# Mutating a minibinder against a bacterial nucleotidyltransferase domain

The starting design is a 92-residue minibinder that lays its third and fourth helices against a bacterial polymerase beta nucleotidyltransferase domain-containing protein. All structures and outcomes here are computed predictions, and none has been measured.

Target sequence: MKVKKLTPEIIKEIVKRIVSTSHPEKIILFGSHANGIPSGDSDVDLLVIKRRVGSKIEEYTRIRKSLKGIRIPMDIIVINSKEYDFYSRNWINSVMAEAKERGIILYGD

Starting design: QEELLFSLSSASEKNKKVVRAAFYAASEFVGIKISEEDVEEVAERSASSDSPEEVLDDIVDYIASHFELSDKRFLELILLIRDMRKKLRREQ

Predicted starting complex, target first:
Amino acid sequence: MKVKKLTPEIIKEIVKRIVSTSHPEKIILFGSHANGIPSGDSDVDLLVIKRRVGSKIEEYTRIRKSLKGIRIPMDIIVINSKEYDFYSRNWINSVMAEAKERGIILYGD
Amino acid sequence: QEELLFSLSSASEKNKKVVRAAFYAASEFVGIKISEEDVEEVAERSASSDSPEEVLDDIVDYIASHFELSDKRFLELILLIRDMRKKLRREQ
Repeated sequence: MKVKKLTPEIIKEIVKRIVSTSHPEKIILFGSHANGIPSGDSDVDLLVIKRRVGSKIEEYTRIRKSLKGIRIPMDIIVINSKEYDFYSRNWINSVMAEAKERGIILYGD
Repeated sequence: QEELLFSLSSASEKNKKVVRAAFYAASEFVGIKISEEDVEEVAERSASSDSPEEVLDDIVDYIASHFELSDKRFLELILLIRDMRKKLRREQ
């Protein structure tokens, strides 16, 4: 599937693939798209939160494989729940703090 | 005619130059040595790509599949590539 532009339908497909592959607790969209989804070439910034993560690199690779064919630049960050809770509260200006403050929850509570 | 063909060739070479620079910068940042052959293979993908930003994900994928990094270093790589992508968009 070749996709040049982020749409609500493509967001749903991305979420579906990540959930099916990774079984995360939560997925948060942050960055420029979190203030509204502009039509255009903006990056997709995703925080994928799992209760437990063995290897973040292996999990990232599994997720990237499931997203093959979606040709949109994506910054995908895999993090466990404890790290997310700690960094989003204690690391000012981190992407985790940004995601907590201005992110859009795409999946999970 | 030749001016147009030269322009198309220049755009392709510009994309490859961006990808090479990003790949070498990322490899230096994470402290790995990559082969020129692999850098050129990834850079060649950008010649047919709509945007070099898409190929930057290939750099992360290459490093993730060929090298073992700590979780901290890997996060730093992701953030570096994100920063490079944002800079490329501002220059366009």

On helix 3, the binder's E54 pairs with target R71, while its D57 and D61 pair with target R64. Binder V60, F74, L75, I78 and L79 cover a hydrophobic patch formed by target I57, Y60, I77 and V95. Further along helix 4, binder R82, R85, K86 and R89 meet the target's acidic D43, D45 and D75.

Every mutation is in the binder. Each mutant is made from, and compared with, the best design so far, called the working design.

## D71A and R89K

Q: How do D71A and R89K alter predicted recognition of the target?

A: Recognition worsens greatly, and the model finds no reliable pose. Binder D71 rested against target K56, while R89 formed a salt bridge with target D43 and a hydrogen bond to the D41 backbone. Alanine removes a charge, and lysine offers fewer hydrogen-bonding options than arginine. Either could be responsible.

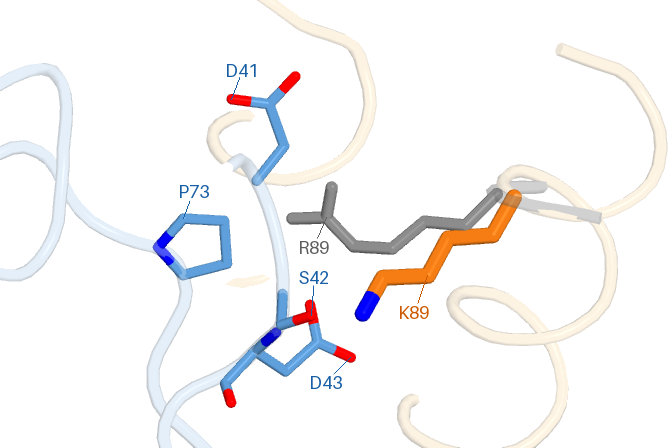
R89K overlaid on the earlier pose near target D41, S42 and D43, with the old side chain gray, the new one orange and target residues blue. Each close-up shows one of several predicted models, with close polar atoms joined by dashes; only those that persist from model to model count as bonds in the text.

## L75F

Q: Could you tell me whether L75F gains or loses predicted affinity?

A: It gains affinity. On helix 4, leucine touched only target I77, whereas phenylalanine also reaches W91, V95 and M96. The larger ring probably fills hydrophobic space that leucine left open. Elsewhere, binder D50 gains a salt bridge with target K4. This mutant becomes the working design.

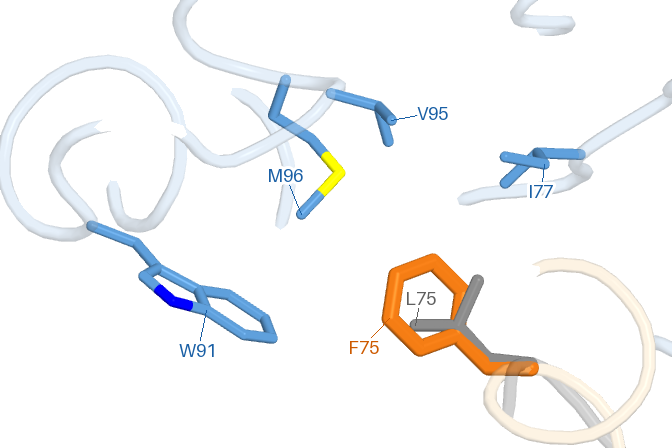
L75F among target I77, W91, V95 and M96.

## D57F and D71Q

Q: If you tried D57F and D71Q, what would you anticipate for binding?

A: A steep predicted decline, with no dependable pose. Binder D57 hydrogen-bonded to the backbone of target M74, which a phenylalanine side chain cannot do. Glutamine also puts a longer, neutral group beside target K56. The two effects cannot be separated.

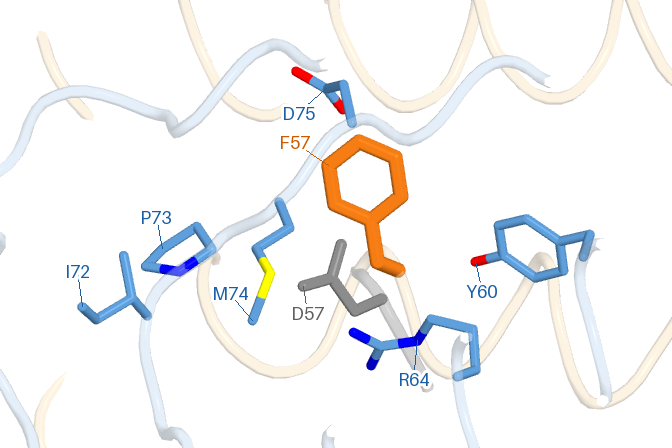
D57F overlaid on the earlier pose near target R64, M74 and D75.

## V60F

Q: How does V60F change modelled binding?

A: It erodes binding severely, leaving the docking uncertain. The valine on helix 3 packed against target Y60. Phenylalanine is also hydrophobic but much larger, so this spot probably lacks room for a ring.

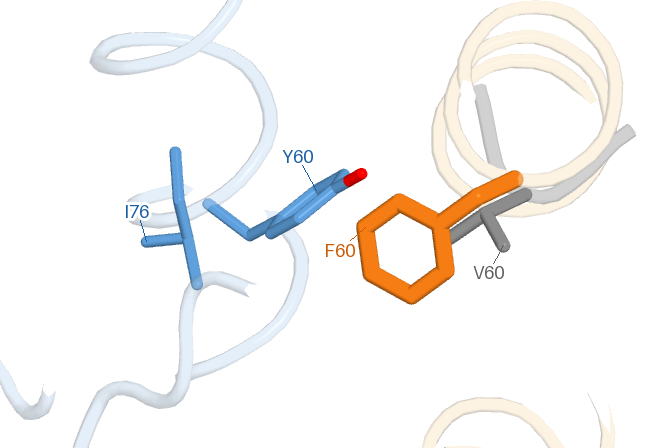
V60F overlaid on the earlier pose beside target Y60 and I76.

## D50K and D71N

Q: How would you describe the predicted impact of D50K and D71N?

A: Negligible, most likely. Reversing the charge of the binder's loop residue D50 removes its salt bridge with target K4. N71 keeps the contact with target K56 and adds hydrogen bonds to the backbone of G54 and K56, but binder D61 loses its hydrogen bond to target Y60. Gains and losses may cancel, and neither mutation is kept.

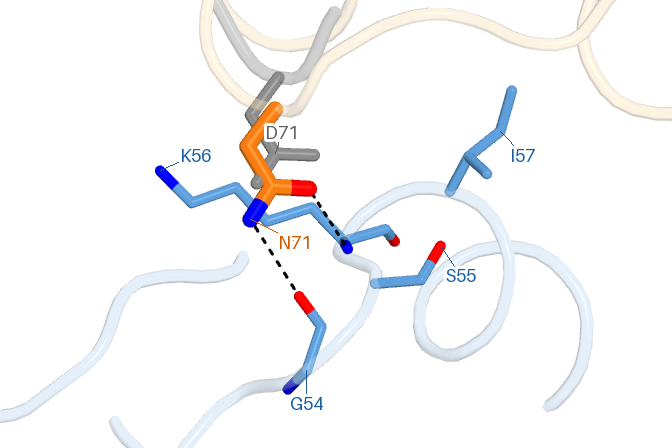
D71N beside target G54, S55, K56 and I57.

## R85D and Q92R

Q: Is the mutant with R85D and Q92R predicted to outperform the working design?

A: No, it underperforms badly and has no convincing pose. Binder R85 bridged target D43 and D75, so aspartate there would replace attraction with repulsion. Q92, at the binder's tip, had no lasting contact. R85D is the likelier cause, though it is not tested alone.

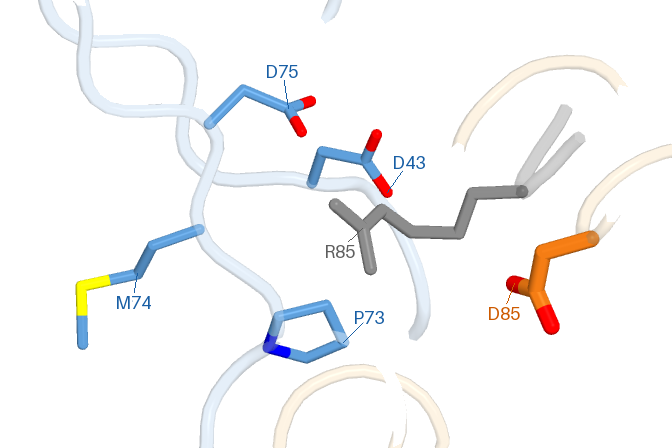
R85D overlaid on the earlier pose near target D43, P73 and D75.

## E68P

Q: What does E68P do to predicted recognition?

A: Recognition is essentially unchanged. Neither glutamate nor proline holds a contact with the target from the loop between helices 3 and 4. The loop seems to accept the stiffer residue, but the mutation is not kept.

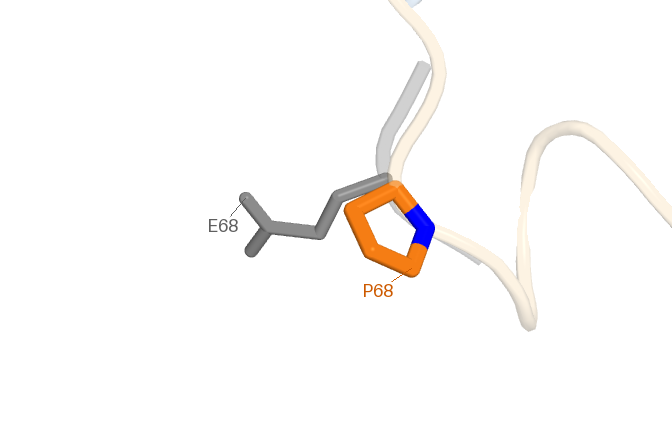
E68P, with no target residue close enough to draw.

## E54Y and L77Y

Q: Do E54Y and L77Y gain or lose predicted affinity?

A: They lose a great deal. Y54 gives up the salt bridge with target R71, but hydrogen-bonds to its backbone and packs along R71, I72 and P73. Binder position 77 has no steady contact before or after, yet nearby F75 loses target W91 and V95. An extra ring may disturb helix 4, although the pair does not isolate a cause.

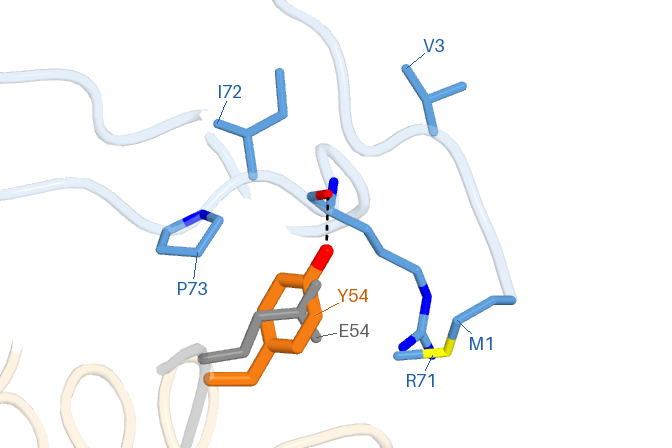
E54Y near target M1, V3, R71, I72 and P73.

## E54K

Q: What outcome for binding would you anticipate from E54K?

A: A large predicted decline. Lysine still lies against target R71 and P73, but the salt bridge is gone and its positive charge sits near target R64. Binder D50 also loses target K4. Repulsion from this basic surface is a plausible explanation.

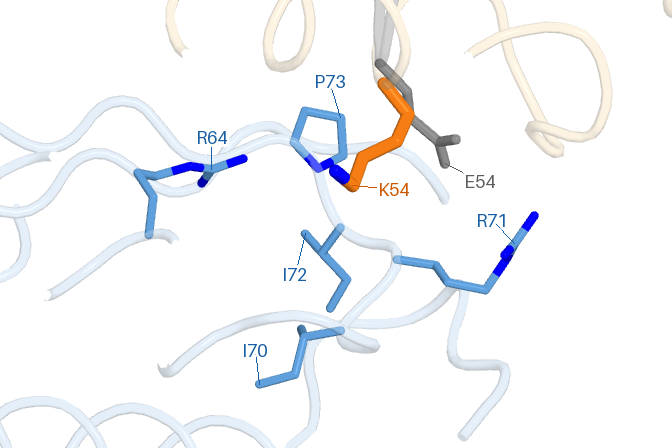
E54K near target R64, R71, I72 and P73.

## A64E and F74W

Q: Briefly, how do A64E and F74W change modelled binding?

A: They erode it sharply, and no clear pose emerges. Binder A64 just grazed target I57, Y60 and T61, while F74 packed against I57 and Y60. Both replacements add bulk, and glutamate brings charge to a largely hydrophobic patch. Either might crowd the interface.

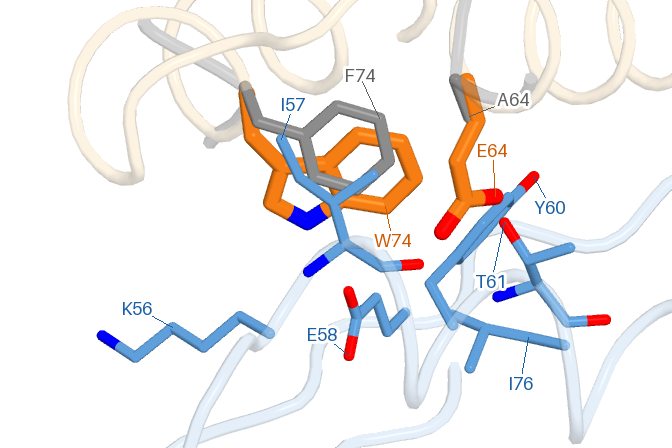
A64E and F74W overlaid on the earlier pose near target I57, Y60 and T61.

## E54D and D61N

Q: How would you describe the predicted impact of E54D and D61N?

A: Strongly negative, most likely, with the binder's placement unresolved. Aspartate shortens the side chain that reached target R71. Binder D61 hydrogen-bonded to target Y60 and paired with R64, and neutral asparagine cannot keep that salt bridge. Each mutation's share is unknown.

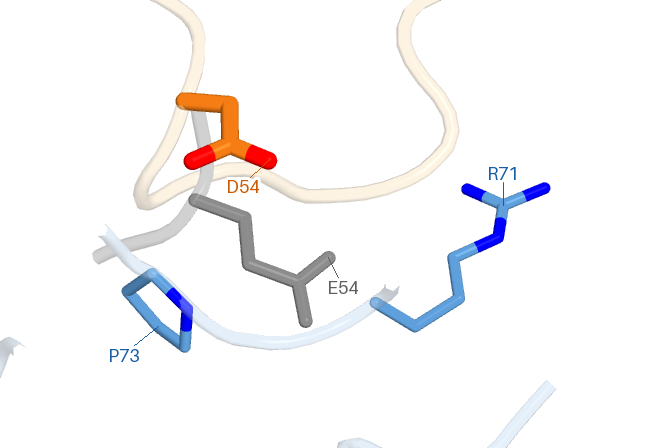
E54D beside target R71 and P73.

## S49V and E54Y

Q: Is the mutant with S49V and E54Y expected to outperform the working design?

A: Yes, it outperforms it. Like serine, V49 only brushes target R71 from its loop. Y54 packs against target P73 and gives up the R71 salt bridge, and binder D50 loses target K4. These contacts do not explain the gain.

The earlier loss with E54Y may therefore have come from L77Y, or tyrosine may need V49 beside it. Both mutations enter the working design.

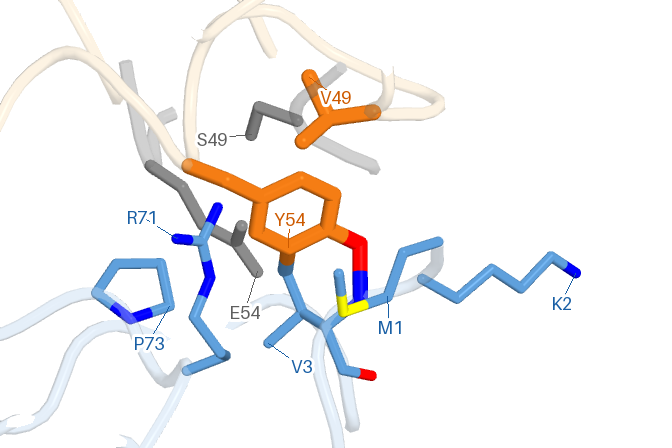
S49V and E54Y near target M1, V3, R71 and P73.

## S51D

Q: How does S51D alter predicted recognition?

A: Recognition worsens. Neither residue at this loop position keeps a contact with the target, and binder Y54 even gains one with target R71. The contacts leave the decline unexplained, and serine stays.

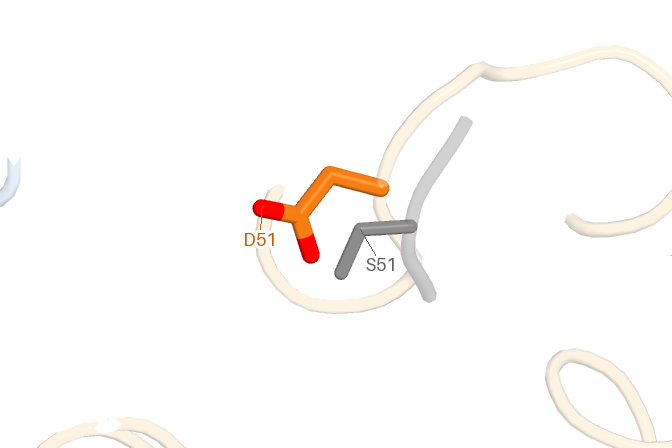
S51D, with no target residue close enough to draw.

## D57N

Q: Could you say whether D57N gains or loses predicted affinity?

A: It gains affinity. Binder D57 hydrogen-bonded to the backbone of target M74, but sat near the like charge of target D75. Asparagine keeps the bond and sheds the charge, probably relieving repulsion. Binder S48 also gains a backbone hydrogen bond with target M1. D57N joins the working design.

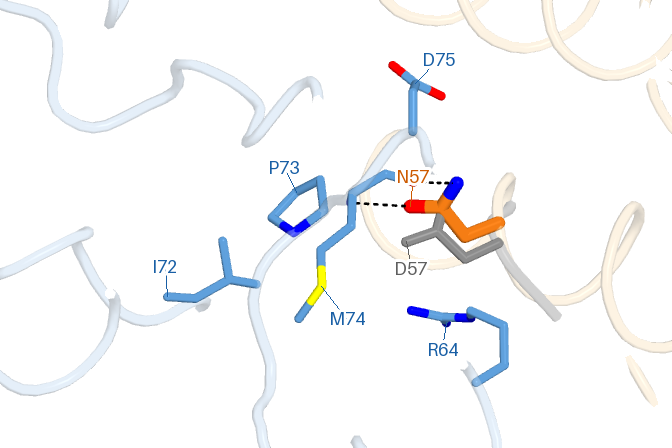
D57N near target R64, P73, M74 and D75.

## F67L

Q: If you tried F67L, what would you anticipate for binding?

A: A predicted decline. Neither side chain has a lasting target contact from this loop, so the interface offers no explanation. Phenylalanine may support the binder's own fold, and it stays.

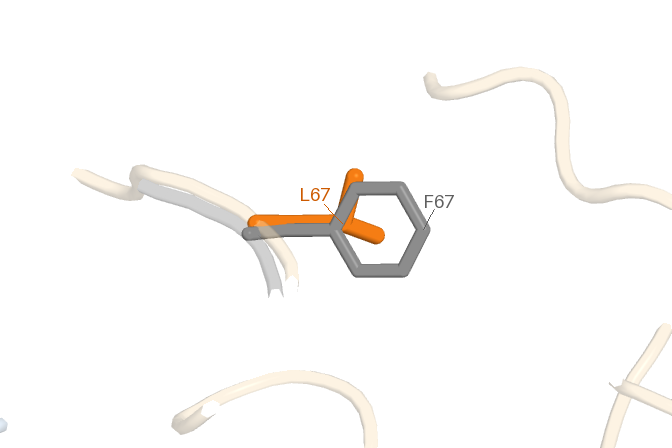
F67L, with no target residue close enough to draw.

## L88I

Q: In short, how does L88I change modelled binding?

A: It leaves binding about as it is. This conservative swap on helix 4 has no steady target contact before or after. The bond between binder S48 and target M1 disappears without evident cost. The mutation is not kept.

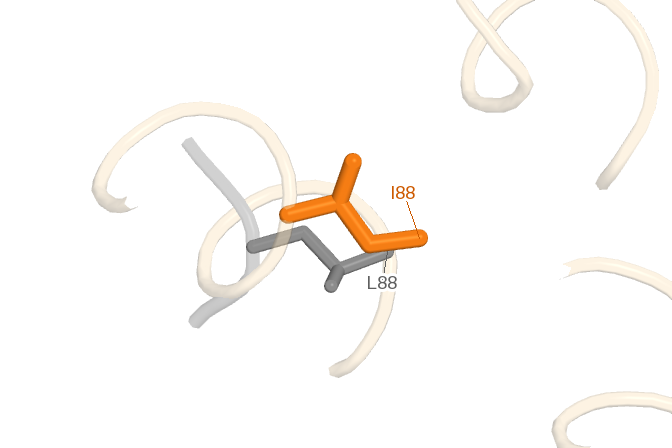
L88I, with no target residue close enough to draw.

## E53S and I78N

Q: How would you describe the predicted impact of E53S and I78N?

A: Very negative, most likely. Binder I78 packed against target Y60 and I77, which polar asparagine only skims. Binder F75 also loses target W91 and V95, and R82 loses its salt bridge with target D75. E53 had no steady contact in the working design and S53 hardly touches target P73, so I78N is the stronger suspect, though not isolated.

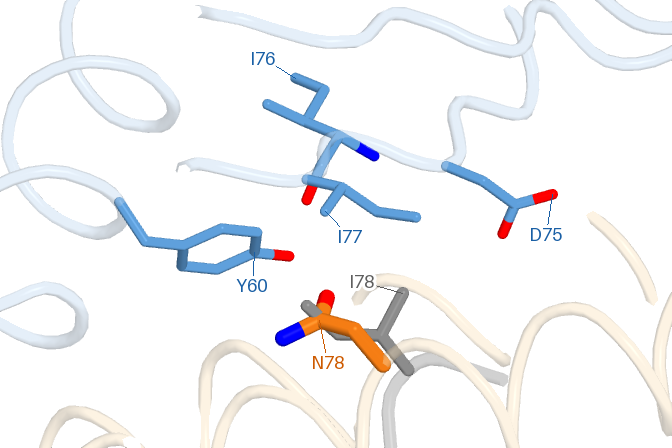
I78N near target Y60, I76 and I77.

## The resulting design

The best design carries S49V, E54Y, D57N and L75F. It is predicted to bind far better than the start, with a confidently modelled interface.

Final design: QEELLFSLSSASEKNKKVVRAAFYAASEFVGIKISEEDVEEVAERSASVDSPEYVLNDIVDYIASHFELSDKRFFELILLIRDMRKKLRREQ

In this complex, binder Y54 lies against target M1, V3, R71, I72 and P73. Binder V49 packs against target M1, while S48 and D50 form backbone hydrogen bonds with it.

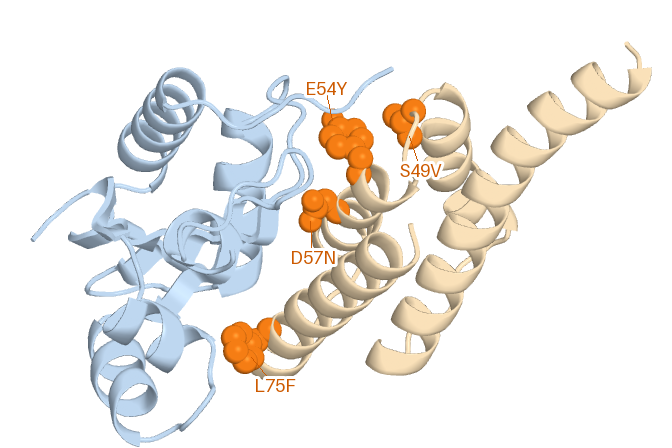
The whole final complex, with the target pale blue, the binder pale orange and the side chains that differ from the start as orange spheres.

## What this target wants from a binder

The predictions favor hydrophobic side chains sized to each site. Phenylalanine at binder position 75 fills the space by target I77, W91, V95 and M96. Around target Y60, they favor keeping binder V60, F74 and I78, with a small residue at 64. Extra bulk at 60 is disfavored, as is, less certainly, polarity at 78.

They also favor matching local charge. Binder R82, R85 and R89 suit the target's acidic D43, D45 and D75, and binder D61 suits target R64, though the evidence comes from contacts and paired mutations. Binder position 57 does best with a neutral amide that bonds to the target's M74 backbone. At 54, tyrosine accompanied by V49 is favored and lysine is best avoided. At 71, aspartate or asparagine appears acceptable beside target K56.

Away from the interface, the predictions favor keeping binder S51, F67 and probably L77, even though none holds a steady contact with the target.